This review concerns a pyridoxamine 5'-phosphate oxidase family protein from Nitrososphaerota.

Target sequence: MLSQLDEKRIPIRLGLLRPNGYPLVISLWYYTDNEKIYCATKKDALIVKYISNNSRCSFELAADNPPYRGIRGYGICQINPESGKEVLDKLMNKYLSEKQTKLKQYLTTHNDREVALEITPYSVSSYDYTKRMSTD

Starting minibinder, 82 residues: SIDDELESKAVDLLFEIEKLVDEIIENARKNGTPEEEENTHERMETLLSYIKVHAFYILEKTGSPRLMVNFLEAGLAVVKSQ

Predicted starting complex, target first:
């Protein structure tokens, strides 16, 4: 299920819990590997504090053009401070071509401050409006 | 090339947006309550993430560095209004 969407370059919508229990939604780059979802962020980001306080999260990947399809799920997010640079490199290679050298250089500025977000899904569901939006 | 100039412009805009976001967060830290600081930090961090993620998505989707730059210029204006 996750591998079906890895080829898409749409951002993930990640739902996190604030300390007060109200959810926050944020948009991130992602890739999937070994049934996990990987993102990167700066180690001093506020969401790192939120995730450290409560690892429960939700996520959605949704097409923004027809045919509309996507996945929703929930699980836990773990922070890996040692793999941030590696995860960022994989994200850059997914989302940017080799021609965009200046944008890649921008993204590697201060990449020693990156941490990985490793999301383990507990539940995943999908939806696909392709049949309803096509002429068969 | 024109695409090289537009990529350089996009990088300049990204740095400018980040600098302004950092200044807004710092001002809230110096001049606000802890609650106001956290609310501002969260709001600006999520706005910055939205702007960056979608700027790159626009470039990939359209193949147009011009459209990416246009989006970043609009994003800068939104940040300035904060």
């Amino acid at each position: 299920m996750l591998s079906q969407l890895d080829e898409k370059r749409i951002p993930i919508r990640l739902g996190l819990l604030r300390p007060n229990g109200y959810p926050l939604v944020i948009s991130l780059w992602y890739y999937t590997d070994n049934e996990k979802i990987y993102c990167a962020t700066k180690k001093d980001a506020l969401i790192v504090k939120y995730i450290s306080n409560n690892s429960r999260c939700s996520f959605e990947l949704a097409a923004d053009n027809p045919p509309y399809r996507g996945i929703r799920g929930y699980g836990i997010c773990q922070i890996n401070p040692e793999s941030g640079k590696e995860v960022l490199d994989k994200l850059m290679n997914k989302y940017l071509s080799e021609k965009q050298t200046k944008l890649k250089q921008y993204l590697t500025t201060h990449n020693d401050r990156e941490v990985a977000l490793e999301i383990t899904p507990y539940s995943v569901s999908s939806y696909d409006y392709t049949k309803r939006m096509s002429t068969d | 090339s024109i695409d090289d100039e537009l990529e350089s412009k996009a990088v300049d805009l990204l740095f400018e947006i980040e600098k302004l976001v950092d200044e807004i967060i710092e001002n809230a830290r110096k001049n606000g309550t802890p609650e106001e600081e956290e609310n501002t930090h969260e709001r600006m961090e999520t706005l910055l993430s939205y702007i960056k993620v979608h700027a790159f998505y626009i470039l990939e989707k359209t193949g147009s560095p011009r459209l990416m730059v246009n989006f970043l210029e609009a994003g800068l204006a939104v940040v300035k209004s904060q």

Both the structures and the binding outcomes described here were calculated by computer; none of them was measured.

The first round made two substitutions on the binder's second helix, Glu45Leu and Lys61His. Glu45 rested against the target's Ala45 and Leu46, and its side chain hydrogen-bonded to the backbone of Leu46 and Ile47. Lys61 only grazed Asp64 and Asn65. The double mutant was predicted to bind more weakly, so the starting design remained the incumbent. Leu45 kept just a light touch on Leu46, and His61 had no lasting contact. Leucine cannot form hydrogen bonds through its side chain, which probably hurt, though the two changes were not separated.

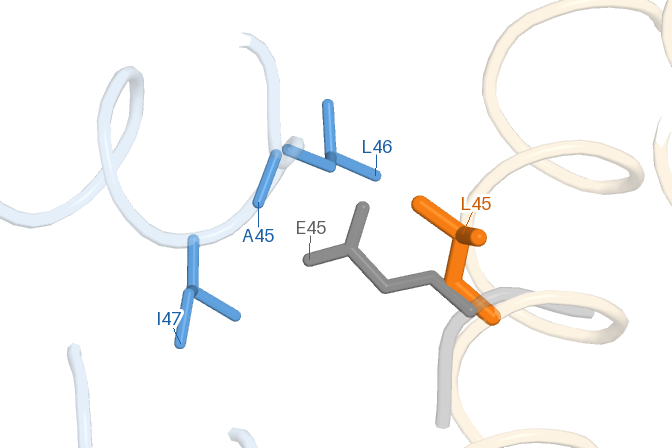
Glu45Leu on the binder, near target residues Ala45, Leu46 and Ile47, with the old side chain gray, the new one orange and the target blue. Dashes in these pictures mark polar contacts in a single prediction; the text goes by what most predictions agree on, which may be fewer bonds.

The next round paired Val53Ala with His54Glu, also on helix 2. Val53 lay against the target's Pro11, Ser27 and Leu28, while His54 hydrogen-bonded to Arg13. Computed binding was essentially unchanged, and the incumbent stayed. Ala53 still met Pro11 and Ser27 but not Leu28, and Glu54 formed a salt bridge with Arg13. The new charge pair may have offset the smaller nonpolar contact.

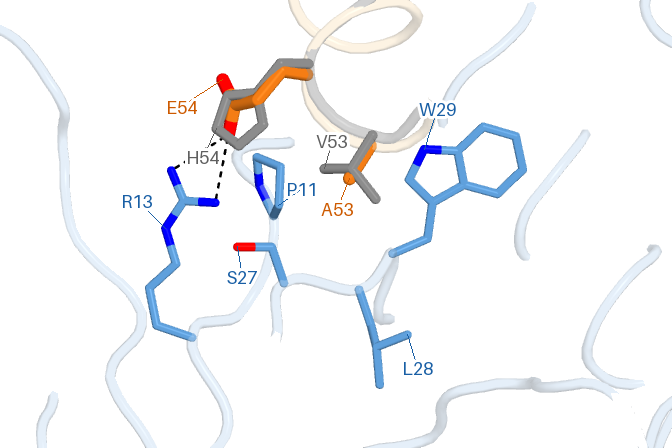
Val53Ala and His54Glu on the binder, with target residues Pro11, Arg13, Ser27, Leu28 and Trp29.

Glu42Leu and Lys52Arg followed. Glu42, on helix 2, touched the target's Arg18, Leu24, Leu46 and Tyr50, with a salt bridge to Arg18 and a hydrogen bond to Tyr50. Lys52, further along the helix, hydrogen-bonded to Tyr106. The model saw no real difference, and neither substitution was kept. Leu42 still lay against Arg18, Leu24 and Tyr50, while Arg52 only brushed Tyr106 and Leu107. The binder's Asn39 gained a hydrogen bond to Arg18, which may have made up for part of the lost polar contact.

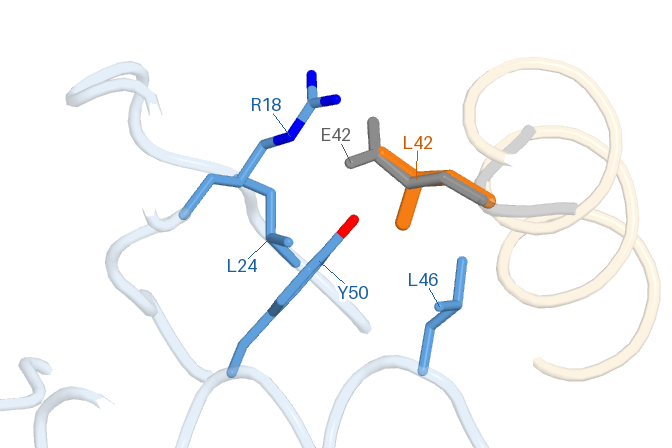
Glu42Leu on the binder, with target residues Arg18, Leu24, Leu46 and Tyr50.

Glu18Asp, on helix 1, was then tried with Pro65Tyr, on helix 3. Glu18 contacted the target's Tyr106 and hydrogen-bonded to it; Pro65 had no lasting contact. This pair was favored by the calculation and became the new incumbent. Asp18 kept both interactions with Tyr106, and Tyr65 lightly touched Gln100 and Leu103. The added aromatic side chain is a plausible source of the gain, but the round cannot assign credit to either change.

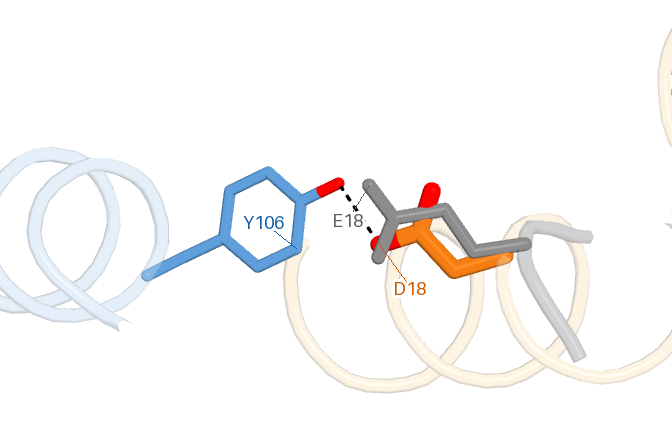
Glu18Asp on the binder, beside the target's Tyr106.

On that background came Leu14Lys and Thr46Ser. Leu14, on helix 1, sat against the target's Tyr106, and Thr46, on helix 2, against Leu24 and Ile26. The design became less likely to bind, by the model, and was dropped. Lys14 still lay along Tyr106, but Ser46 made only slight contact with Leu24 and Ile26, and the binder's Lys52 lost its hydrogen bond to Tyr106. Both new side chains are more polar or smaller than the old ones, which probably suits these neighbors less well.

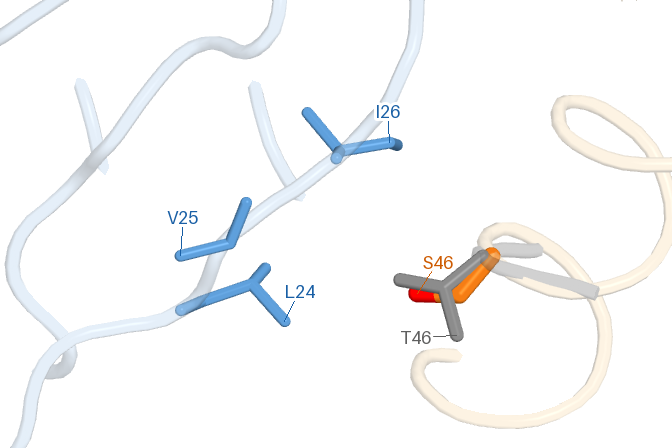
Thr46Ser on the binder, with target residues Leu24, Val25 and Ile26.

Another round combined Asp4Asn with Glu42Tyr. Asp4, near the start of helix 1, made a backbone hydrogen bond and a salt bridge to the target's Lys102; Glu42 retained its salt bridge to Arg18 and its contacts with Leu24, Leu46 and Tyr50. Predicted binding held level, so the incumbent was retained. Asn4 kept the backbone hydrogen bond without the salt bridge, and Tyr42 met only Leu24. The contacts do not explain why such losses cost so little.

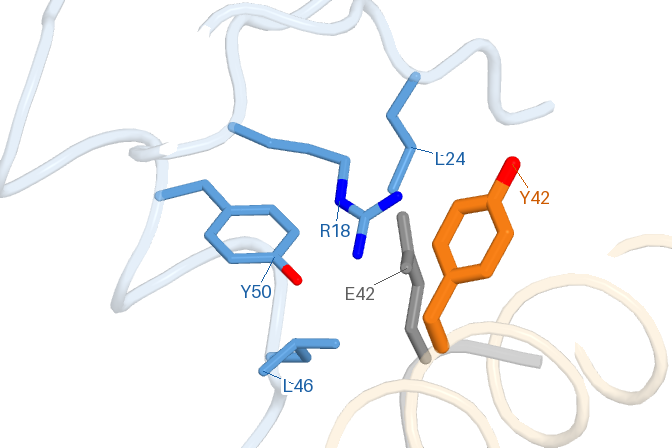
Glu42Tyr on the binder, with target residues Arg18, Leu24, Leu46 and Tyr50.

Asp4Glu and His41Arg were tested next. Asp4 had the same two links to the target's Lys102, and His41, on helix 2, rested against Leu46. The calculation put this version on a par with the incumbent, which was not replaced. Glu4 only skimmed Lys102, and Arg41 made weak contact with Asp44 and Leu46. Elsewhere, the binder's Glu38 gained a salt bridge to Lys49 while Glu45 lost some of its contacts, a mixture that may have balanced out.

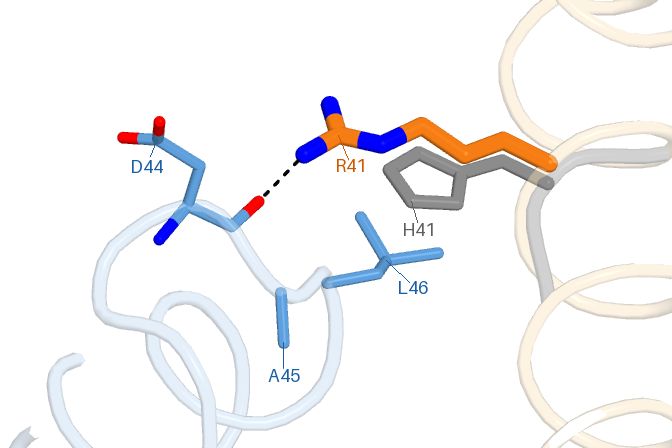
His41Arg on the binder, near target residues Asp44, Ala45 and Leu46.

Tyr57Ile, on helix 2, was joined by Met68Tyr, on helix 3. Tyr57 touched the target's Ile10 and Asp64 and hydrogen-bonded to Asp64; Met68 covered Leu103. Computed binding went neither up nor down appreciably, and the incumbent stood. Ile57 shifted to Pro11 and lost the Asp64 hydrogen bond, while Tyr68 stayed on Leu103. Tyr65 on the binder gained a hydrogen bond to Gln100, which may have helped to compensate.

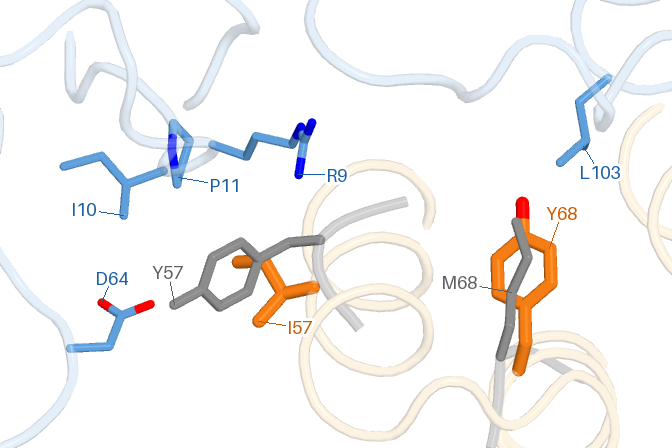
Tyr57Ile and Met68Tyr on the binder, with target residues Arg9, Ile10, Pro11, Asp64 and Leu103.

Glu7Arg and Glu45Ile came together in the following round. Glu7, on helix 1, contacted the target's Gln100, Lys102 and Leu103, and its side chain hydrogen-bonded to the backbone of Lys102 and Leu103. Glu45 had its familiar contacts with Ala45 and Leu46 and hydrogen bonds to the backbone of Leu46 and Ile47. The result was predicted to bind far more weakly and was rejected. Arg7 lost all steady contact, and Ile45 kept only Leu46. A positive side chain near Lys99 and Lys102 is likely to be repelled, but the loss at position 45 may have contributed too.

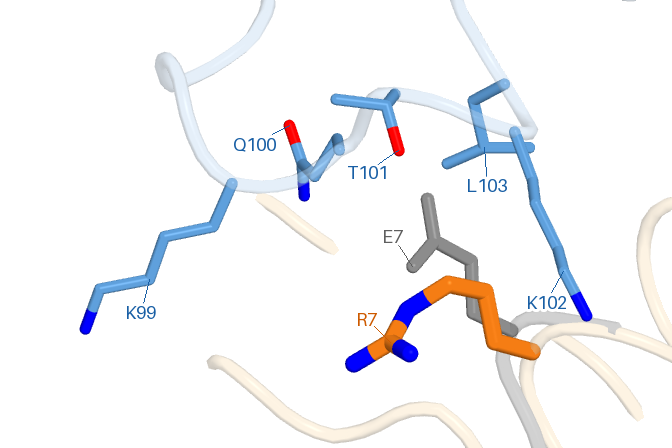
Glu7Arg on the binder, with target residues Lys99, Gln100, Thr101, Lys102 and Leu103.

Two acidic residues on helix 2 were changed in Glu42Asp and Glu60Ile. Glu42 held the target's Arg18 by a salt bridge and touched Leu24, Leu46 and Tyr50; Glu60 lay against Arg9. By the model, this version was more likely to bind, and it became the incumbent. Asp42 kept the salt bridge and gained a hydrogen bond to Tyr50, though it no longer met Leu24. Ile60 touched both Arg9 and Tyr95, and its nonpolar surface probably suits the tyrosine ring. The two effects remained entangled.

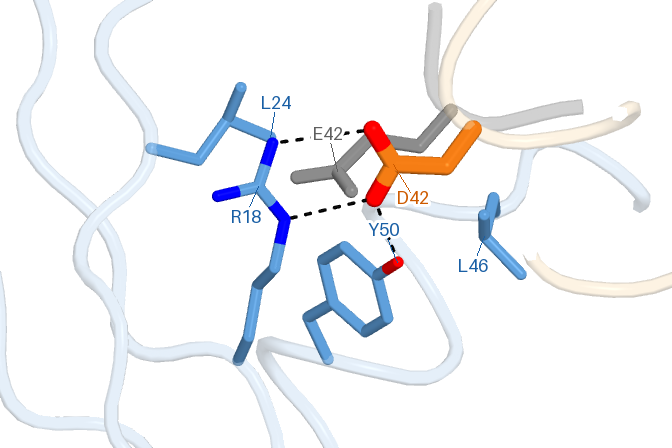
Glu42Asp on the binder, with target residues Arg18, Leu24, Leu46 and Tyr50.

Leu14Met was then combined with Asp42Glu, a return to the earlier residue. Leu14 lay against the target's Tyr106, and Asp42 had a salt bridge to Arg18 and a hydrogen bond to Tyr50. Neither a gain nor a loss of note was predicted, so Leu14 and Asp42 stayed. Met14 still covered Tyr106, and Glu42 restored contact with Leu24 while keeping both polar links. Similar size and polarity at each position may explain the tolerance.

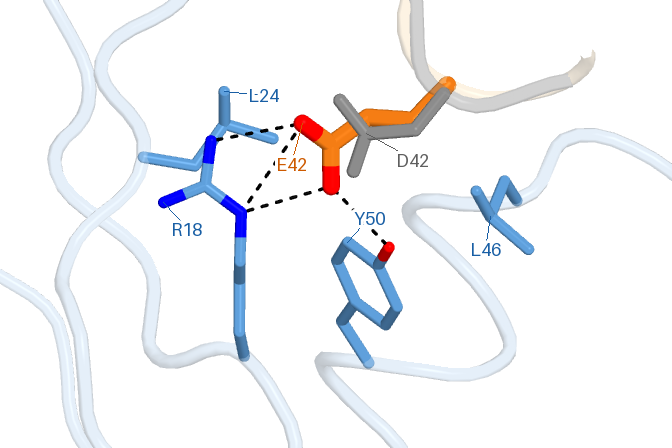
Asp42Glu on the binder, with target residues Arg18, Leu24, Leu46 and Tyr50.

Glu7Lys and Asp42Asn both removed a negative charge. Glu7 bonded through its side chain to the target backbone at Thr101, Lys102 and Leu103, and Asp42 was paired with Arg18 and Tyr50. The calculation strongly disfavored the combination, and the incumbent remained. Lys7 merely brushed Lys99; Asn42 kept Leu46 and the Tyr50 hydrogen bond but lost the salt bridge. Repulsion between Lys7 and the target's lysines is a likely cause, although the lost charge at position 42 could also matter.

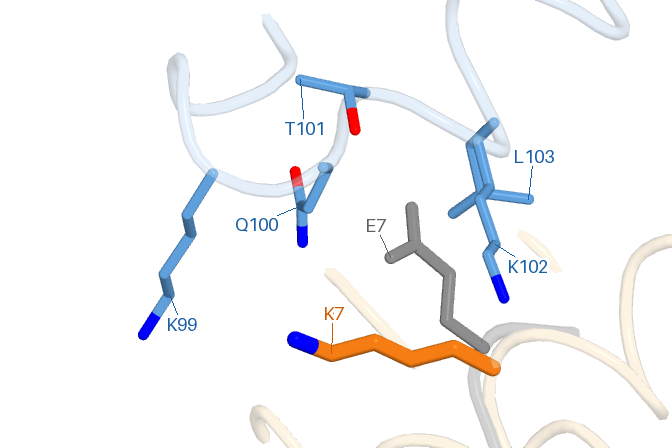
Glu7Lys on the binder, with target residues Lys99, Gln100, Thr101, Lys102 and Leu103.

A further round introduced Asp22Glu, on helix 1, and Tyr57Ser. Asp22 had no steady contact with the target, whereas Tyr57 touched Ile10, Pro11 and Asp64 and hydrogen-bonded to Asp64. Predicted binding was much the same, and the incumbent was unchanged. Glu22 still made no contact, and Ser57 just grazed Pro11. The tyrosine's contacts therefore appear to add little, although the model gives no clear reason.

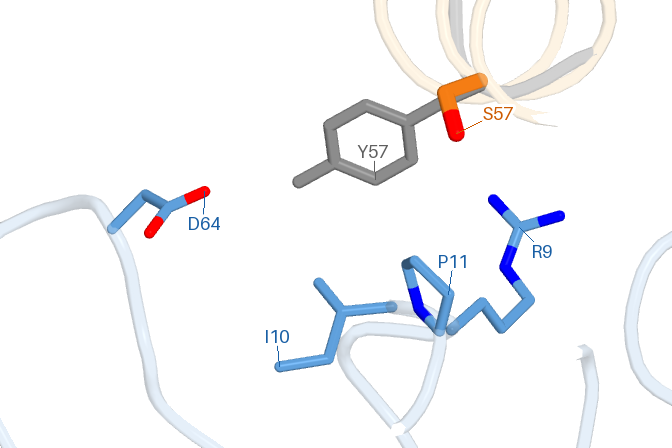
Tyr57Ser on the binder, with target residues Arg9, Ile10, Pro11 and Asp64.

Phe15Met and Asp18Glu altered helix 1. Phe15 lay against the target's Tyr106 and Thr109, and Asp18 contacted and hydrogen-bonded to Tyr106. The model again called it roughly even, so neither was adopted. Met15 kept Tyr106 but not Thr109, while Glu18 preserved both interactions. Methionine is also nonpolar, which may be enough here.

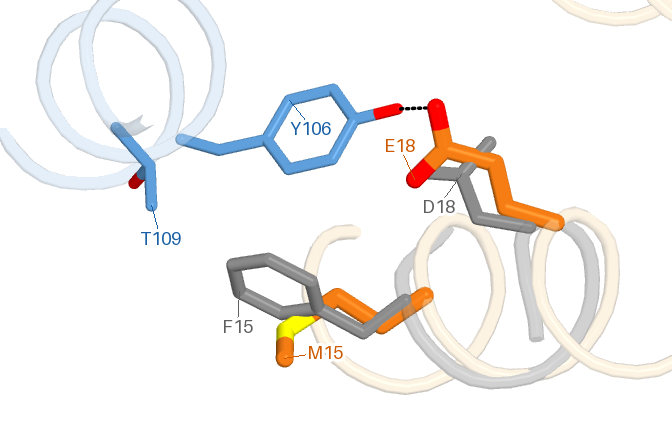
Phe15Met and Asp18Glu on the binder, with target residues Tyr106 and Thr109.

With Glu7Gln and Glu38Gln, two acids became neutral amides. Glu7 had its backbone hydrogen bonds along the target's Thr101, Lys102 and Leu103, and Glu38, on helix 2, a salt bridge to Lys49. Computed binding barely moved, and the incumbent held. Gln7 kept all of those hydrogen bonds and added one to the backbone of Lys99; Gln38 exchanged the salt bridge for a hydrogen bond to Tyr50. Polarity without charge seems sufficient at both positions.

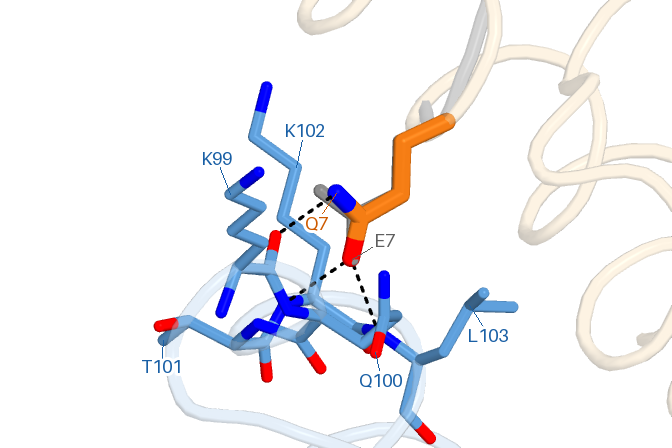
Glu7Gln on the binder, with target residues Lys99, Gln100, Thr101, Lys102 and Leu103.

Leu14Trp and Glu45Leu formed the next pair. Leu14 sat against the target's Tyr106; Glu45 touched Ala45 and Leu46 and hydrogen-bonded to the backbone of Leu46. Binding was predicted to be much weaker, and the pair was discarded. Trp14 still met Tyr106, but Leu45 contacted only Ile47. The missing hydrogen bond probably contributed, though the bulk of Trp14 may have done so as well.

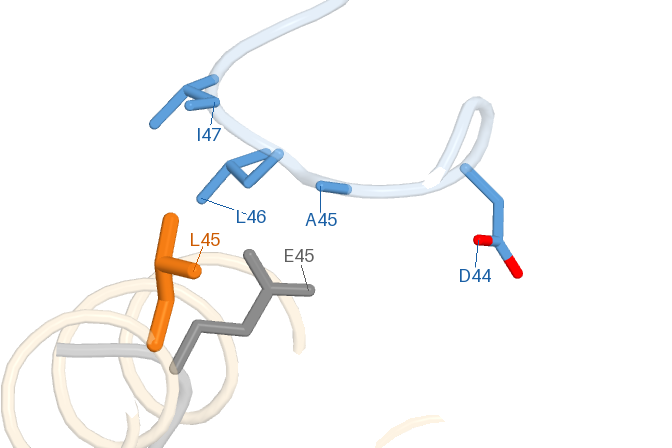
Glu45Leu on the binder, with target residues Asp44, Ala45, Leu46 and Ile47.

Val53Ala returned, now with Ile60Ala. Val53 touched the target's Pro11 and Ser27, and Ile60 touched Arg9 and Tyr95. The double alanine version was disfavored by the calculation, leaving the incumbent in place. Ala53 kept its contacts; Ala60 stayed by Arg9, with a new backbone hydrogen bond to it, but lost Tyr95. Less nonpolar surface at position 60 is the likeliest reason.

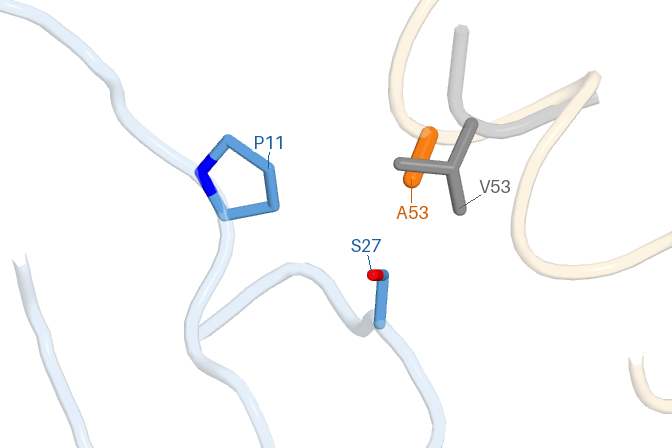
Val53Ala on the binder, with target residues Pro11 and Ser27.

The best design overall was therefore the one carrying Glu18Asp, Pro65Tyr, Glu42Asp and Glu60Ile, predicted to bind far more tightly than the starting design.

Final binder sequence: SIDDELESKAVDLLFEIDKLVDEIIENARKNGTPEEEENTHDRMETLLSYIKVHAFYILIKTGSYRLMVNFLEAGLAVVKSQ

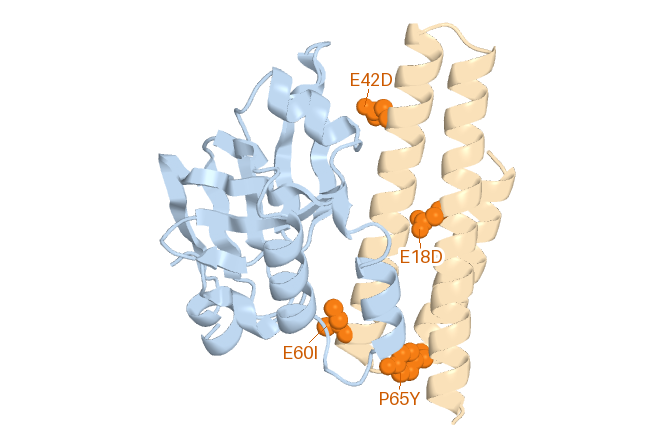
The whole final complex, with the target pale blue, the binder pale orange and the side chains at positions 18, 42, 60 and 65 as orange spheres.

For this target, the predictions favor a binder whose first helix places an uncharged or acidic hydrogen-bonding side chain at position 7, facing the target backbone from Thr101 to Leu103. Glu and Gln both served; Lys and Arg accompanied severe predicted losses, each alongside another substitution. Nearby, positions 14 and 15 favor nonpolar side chains against the target's Tyr106. Met was tolerated at both, while Lys and Trp at 14 appeared only in weaker designs, again with partners. At position 18, either Asp or Glu can hydrogen-bond to Tyr106.

On helix 2, the predictions favor keeping Glu45 for the backbone near the target's Leu46: all three replacements with Leu or Ile came in weaker designs, though never alone. Position 42 is more forgiving. Asp and Glu both reach Arg18 and Tyr50, and even Leu and Tyr were tolerated. Ile60 looks useful beside Tyr95, and Ala there is best avoided. Tyr65, on helix 3, may help at Gln100, but it was never tested alone. Positions 4, 41 and 57 tolerated the changes tried, so they look like places to adjust other properties, with the caution that every round changed two residues at once.